The target is an [RNA-polymerase]-subunit kinase from Oryza, and the sequence shown may be one domain of it.

Target: MKPAGKPYDLCRPGTLPYTSPEQLAGNRCYGPAVDMWALGCIMGELLTGAPLFGGDMTEKELLADLTANLCDQLKELLYDVLPELSPAAREVLSGLLAFDPEKRMTAVEALEHRWFADEPKKAEFPGFA

Starting nanobody, numbered sequentially along the chain: QVKLEESGGGLVQAGGSLRLSCAASGRTSLIRSMGWFRQTPGKERELVAAINWTFGTTHYADSVKGRFTISRDNAKSTVYLQMNSLKPEDTAVYYCAARLRFTPDSYWGPGTQVTVSS

Both the structures and the verdicts below are computed: each design was judged on how its interface looked in a predicted structure, and nothing was measured.

The first candidate carried a single swap, Phe102 to Leu, and its predicted binding was greatly reduced, so the starting design stayed as the reference. Phe102 is in CDR3, where it lay against the target's Leu52, Gln73, Leu77 and Val81, a largely greasy patch. Leu102 still reached Leu52, Leu77 and Val81, and touched Glu76 in place of Gln73. Elsewhere, the binder's Asn52 gained a hydrogen bond to the backbone of the target's Gly55, while its Pro104 lost contact with Ala50. The likeliest reason for the drop is that leucine is smaller than phenylalanine and has no aromatic ring, so it filled the patch less well.

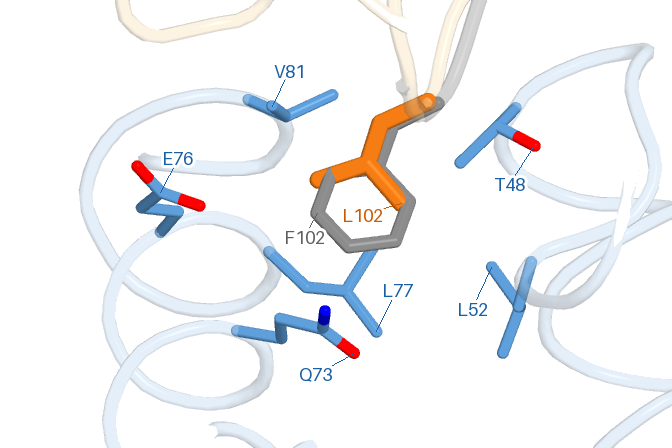
Close-up of Phe102 to Leu, with the old side chain in gray, the new one in orange and target residues in blue, including Leu52, Gln73, Glu76, Leu77 and Val81. The close-ups each come from a single predicted structure, whose polar contacts are dashed; a bond that most other predictions lack is treated as absent in the text.

Three CDR1 swaps came together in the next candidate: Arg27 to Lys, Leu30 to Ile and Arg32 to Thr. The combination was predicted to impair binding, and the reference was kept. In the reference, Arg27 formed a salt bridge with the target's Asp80, Leu30 rested on Glu76, and Arg32 made only light contact with Pro51, Gly54 and Gly55. Lys27 and Thr32 had no steady contact with the target, and Ile30 had only a slight one with Glu76. The binder also shifted its pose, and its Phe102 picked up contact with Glu76. Weaker contact across CDR1 may explain the loss, but this candidate could not show which swap was responsible.

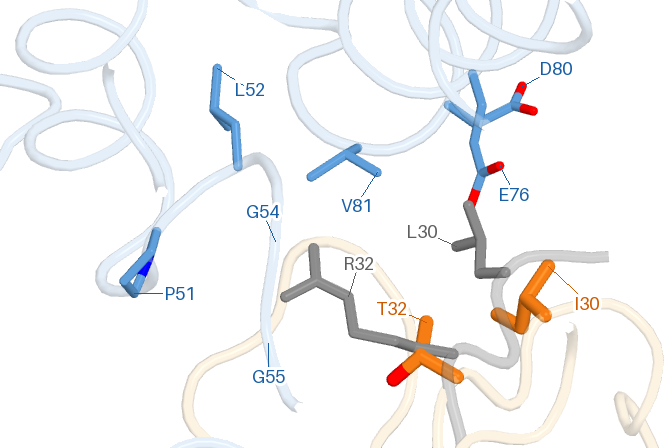
Close-up of Leu30 to Ile and Arg32 to Thr, with target residues including Pro51, Gly54, Gly55 and Glu76.

Arg27 to Lys was then tried alone, and predicted binding was essentially unchanged; the reference stayed in place. The salt bridge to the target's Asp80 gave way to a hydrogen bond from Lys27 to that residue's backbone, and the binder's Pro104 lost its contact with Ala50. Lysine keeps arginine's positive charge, which probably suits an acidic neighbor well enough. On this evidence, the Arg27 swap by itself did not account for the previous candidate's drop.

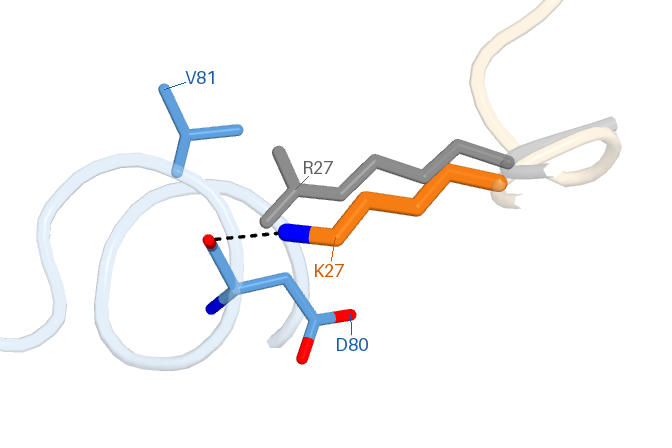
Close-up of Arg27 to Lys beside the target's Asp80 and Val81.

Another candidate combined three CDR3 swaps, Phe102 to Val, Thr103 to Ser and Ser106 to Val. Its predicted affinity fell sharply, leaving the reference as it was. Phe102 held the greasy patch described earlier, Thr103 made slight contact with the target's Thr48 and Ala50, and Ser106 had no steady contact. The new complex was not predicted with enough confidence to read contacts from it. Valine is smaller than phenylalanine and lacks its ring, so a poorly filled patch is a plausible cause, though the three swaps were not separated.

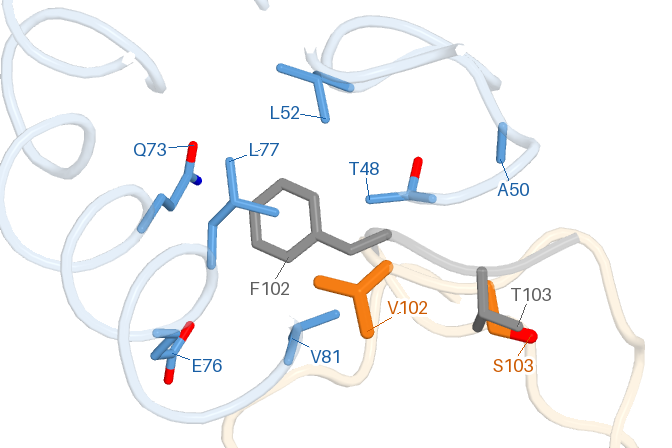
Close-up of Phe102 to Val and Thr103 to Ser, laid onto the earlier design's pose, near the target's Thr48, Ala50, Leu52, Gln73, Leu77 and Val81.

Arg99 to Val, Phe102 to Ala and Pro104 to Arg made up the next CDR3 combination, which was predicted to be severely damaging; the reference did not change. Arg99 had lain against the target's Tyr8, Phe102 against its greasy patch, and Pro104 against Gly49 and Ala50. Again the prediction gave no placement reliable enough to describe the new contacts. Alanine leaves very little side chain at position 102, which probably contributed, but the swaps at 99 and 104 may have done so too.

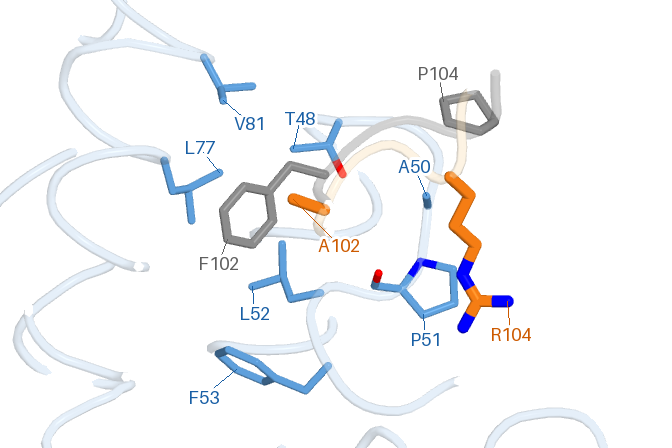
Close-up of Phe102 to Ala and Pro104 to Arg, laid onto the earlier design's pose, near the target's Ala50, Leu52, Leu77 and Val81.

The following candidate joined a CDR2 swap, Phe55 to Tyr, to two in CDR3, Phe102 to Val and Thr103 to Val. Predicted binding was again greatly reduced, and the reference held. Phe55 had rested on the target's Glu61, Ala64 and Asp65, while Phe102 and Thr103 had the roles already described. With no trustworthy pose for the variant, its contacts could not be compared. The smaller, ringless side chain at 102 is a reasonable suspect, but the effect of tyrosine at 55 remained unknown.

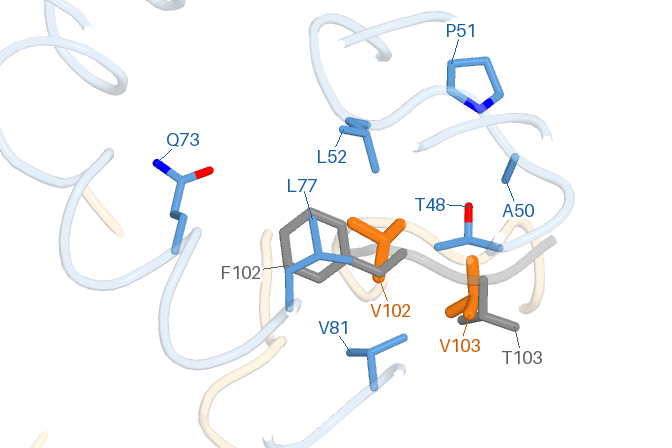
Close-up of Phe102 to Val and Thr103 to Val, with target residues including Thr48, Ala50, Leu52, Gln73, Leu77 and Val81.

A single CDR1 swap, Leu30 to Arg, came next, and predicted binding was improved. This candidate became the reference. Leu30 had only lain against the target's Glu76; Arg30 kept that contact and added a salt bridge to the same residue. The binder's Arg32 also gained contact with Gly55 and a salt bridge with Asp56, and its Phe102 now touched Glu76. A positive charge facing an acidic residue is the simplest explanation for the gain.

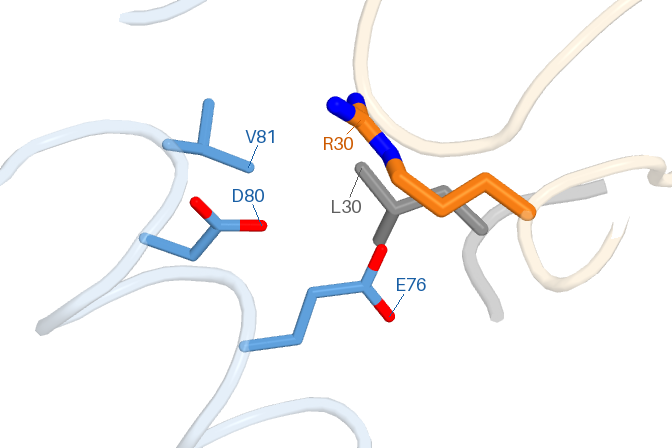
Close-up of Leu30 to Arg near the target's Glu76, Asp80 and Val81.

Three CDR2 swaps were then made on that design: Ala50 to Phe, Phe55 to Leu and Thr57 to Ser. Together they were predicted to be advantageous, and the result took over as the reference. Ala50 had touched the target's Cys11, whereas Phe50 lay against Asp56. Leu55 kept its predecessor's contacts with Glu61, Ala64 and Asp65, and Ser57 kept the hydrogen bond to Glu61. As the pose shifted, the binder gained hydrogen bonds from Thr54 to Asp65 and from His59 to Glu61, and a salt bridge from Arg99 to Asp56. It gave up Arg32's links to Tyr8 and Asp9, and Phe37's contact with Leu10. The new polar and charged contacts may have outweighed those losses, but the credit cannot be divided among the three swaps.

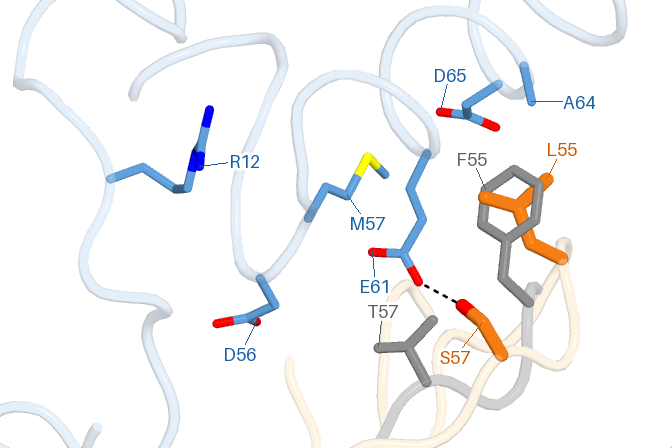
Close-up of Phe55 to Leu and Thr57 to Ser near the target's Asp56, Glu61, Ala64 and Asp65.

The next candidate put three starting residues back while keeping Phe50: Arg30 to Leu, Leu55 to Phe and Ser57 to Thr. Predicted affinity fell, so the reference was retained. Leu30 still touched the target's Glu76 but had no salt bridge with it. Phe55 covered the same three residues as Leu55, and Thr57 kept the hydrogen bond to Glu61. The pose moved, costing the binder the hydrogen bonds made by Thr54 and His59, and Arg101 exchanged its salt bridge with Glu76 for one with Asp65. Losing the positive charge at 30 probably hurt, though the other two swaps could also have contributed.

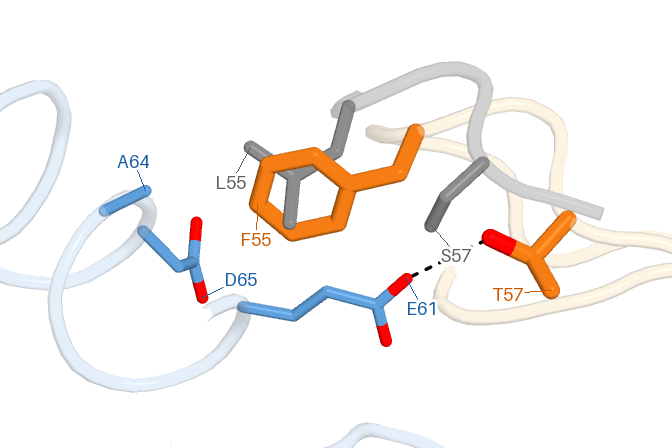
Close-up of Leu55 to Phe and Ser57 to Thr near the target's Glu61, Ala64 and Asp65.

Arg30 to Trp, tested alone, was predicted to impair binding, and the reference stayed. Trp30 spread over the target's Glu76, Asp80 and Val81 and formed a hydrogen bond to Glu76, but the salt bridge there was gone, as was the one between the binder's Arg27 and Asp80. More surface contact apparently did not make up for the missing charge beside acidic residues.

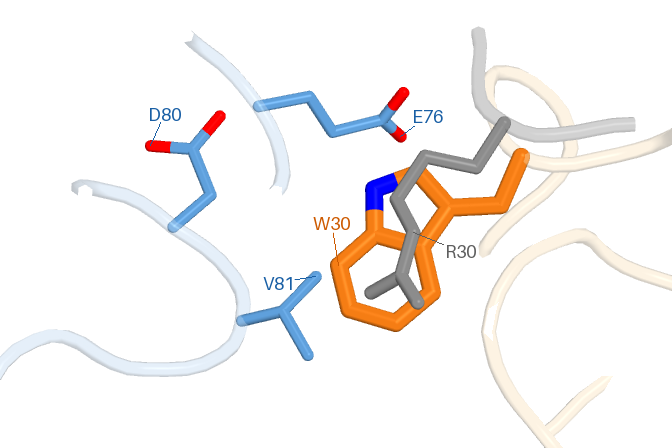
Close-up of Arg30 to Trp near the target's Glu76, Asp80 and Val81.

Leu55 to Val and His59 to Glu in CDR2 were combined with Phe102 to Tyr in CDR3. The predicted loss was large, and the reference was unchanged. Val55 kept contact only with the target's Asp65. Glu59 gave up the hydrogen bond to Glu61 and formed a salt bridge with Lys6 instead. Tyr102 held most of the greasy patch and added a hydrogen bond to the backbone of Gln73. Valine's shorter side chain may have cost contact at 55, but the candidate could not separate that from the other two swaps.

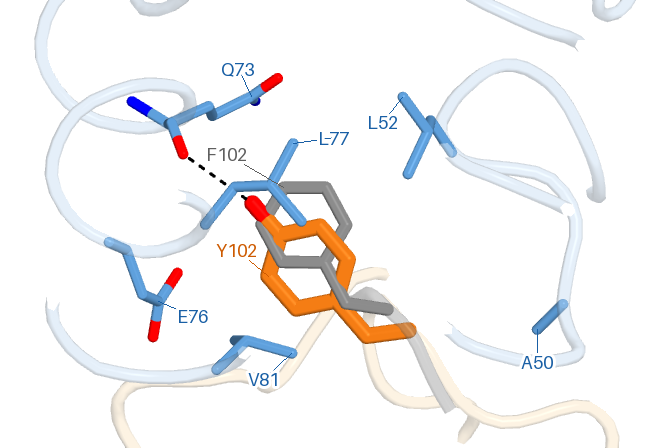
Close-up of Phe102 to Tyr near the target's Leu52, Gln73, Glu76, Leu77 and Val81.

Another combination, Ser33 to Thr, Arg99 to Ile and Ser106 to Arg, was predicted to be tolerated, with binding about level with the reference, which stayed. Ser33 had hydrogen-bonded to the target's Asp56 and Arg99 had formed a salt bridge with it; Thr33 and Ile99 made only faint contact there. Arg106, like Ser106, had no steady contact. The binder's Thr54 also lost its hydrogen bond to Asp65. Asp56 may have remained well enough served by Arg32, whose positive charge was still present.

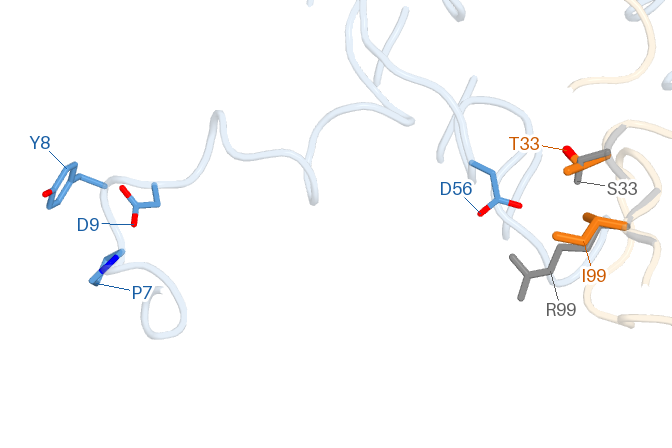
Close-up of Ser33 to Thr and Arg99 to Ile near the target's Pro7, Tyr8, Asp9 and Asp56.

Ser106 to Ala, a lone CDR3 swap, left predicted binding unchanged, and the reference was kept. Neither side chain had steady contact with the target, which probably explains why removing serine's polar group made little difference.

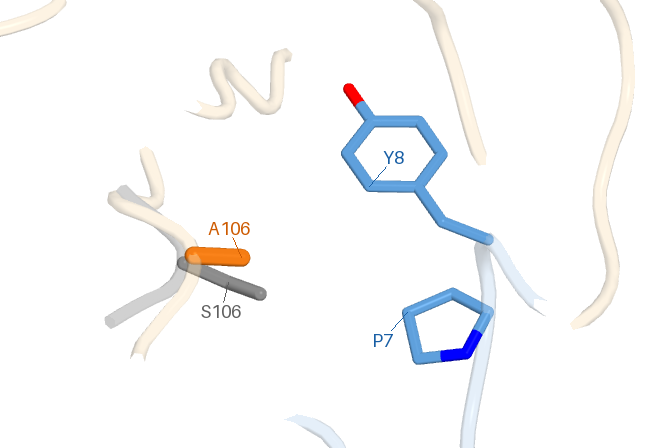
Close-up of Ser106 to Ala, with the target's Pro7 and Tyr8.

With Arg27 to Tyr in CDR1, predicted affinity again stayed about the same, and the reference stood. The salt bridge to the target's Asp80 disappeared, and Tyr27 made no steady contact in its place. That charge pair therefore seems to have added little in this design, a reading that also fits the earlier lysine result.

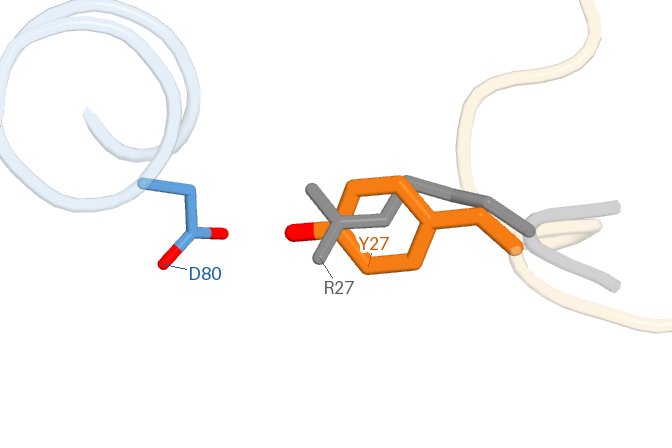
Close-up of Arg27 to Tyr beside the target's Asp80.

Leu55 to Gly, also tested alone, was predicted to be damaging, and the reference was not replaced. Leu55 had covered the target's Glu61, Ala64 and Asp65; Gly55 had no steady contact with any of them. The pose shifted, the binder's Thr54 lost its hydrogen bond to Asp65, and Pro104 gained contact with Gly49. Glycine has no side chain to cover this surface, which is the likely reason for the drop.

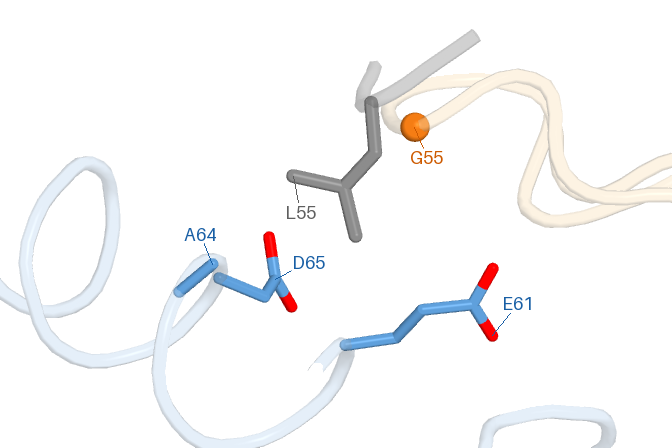
Close-up of Leu55 to Gly near the target's Glu61, Ala64 and Asp65.

The overall best was the candidate that added Phe50, Leu55 and Ser57 to the design already carrying Arg30. It was predicted to bind better than the starting nanobody, with moderate confidence in its interface.

Best design: QVKLEESGGGLVQAGGSLRLSCAASGRTSRIRSMGWFRQTPGKERELVAFINWTLGSTHYADSVKGRFTISRDNAKSTVYLQMNSLKPEDTAVYYCAARLRFTPDSYWGPGTQVTVSS

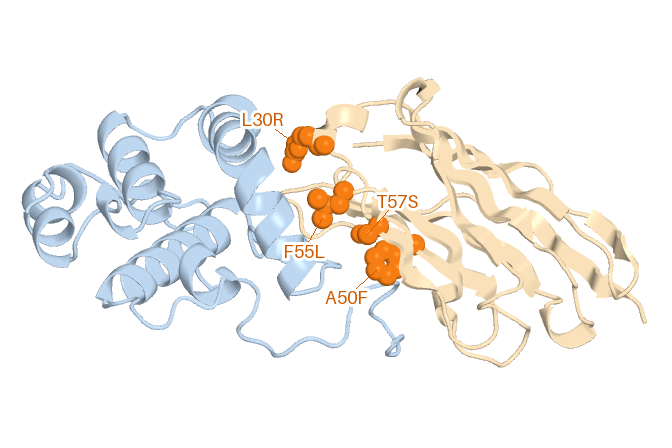
The whole complex, with the target in pale blue, the binder in pale orange and the side chains that differ from the start shown as orange spheres.

For this target, the predictions most consistently favored phenylalanine at 102, set against Leu52, Gln73, Glu76, Leu77 and Val81. Leucine there was costly on its own, and valine, alanine and tyrosine appeared only in combinations that fell just as badly, so those three were never judged alone. At 30, the predictions favored a positively charged arginine facing Glu76: it did better than leucine or tryptophan in single swaps. Position 55 needed a side chain able to cover Glu61, Ala64 and Asp65. Leucine served in the best design and glycine was harmful, but leucine was never compared with phenylalanine in isolation.

Phe50, Leu55 and Ser57 were favored as a set, with their separate contributions unresolved. Arg32 paired with Asp56 in the best design, though its replacement was tested only alongside other swaps. Positions 27 and 106 looked freer, and threonine at 33 with isoleucine at 99 was tolerated as a combination. The predictions therefore advised against shrinking Phe102, removing the charge at 30 or emptying position 55. They also cautioned against counting every salt bridge as essential, since the one from Arg27 to Asp80 could be lost at little predicted cost.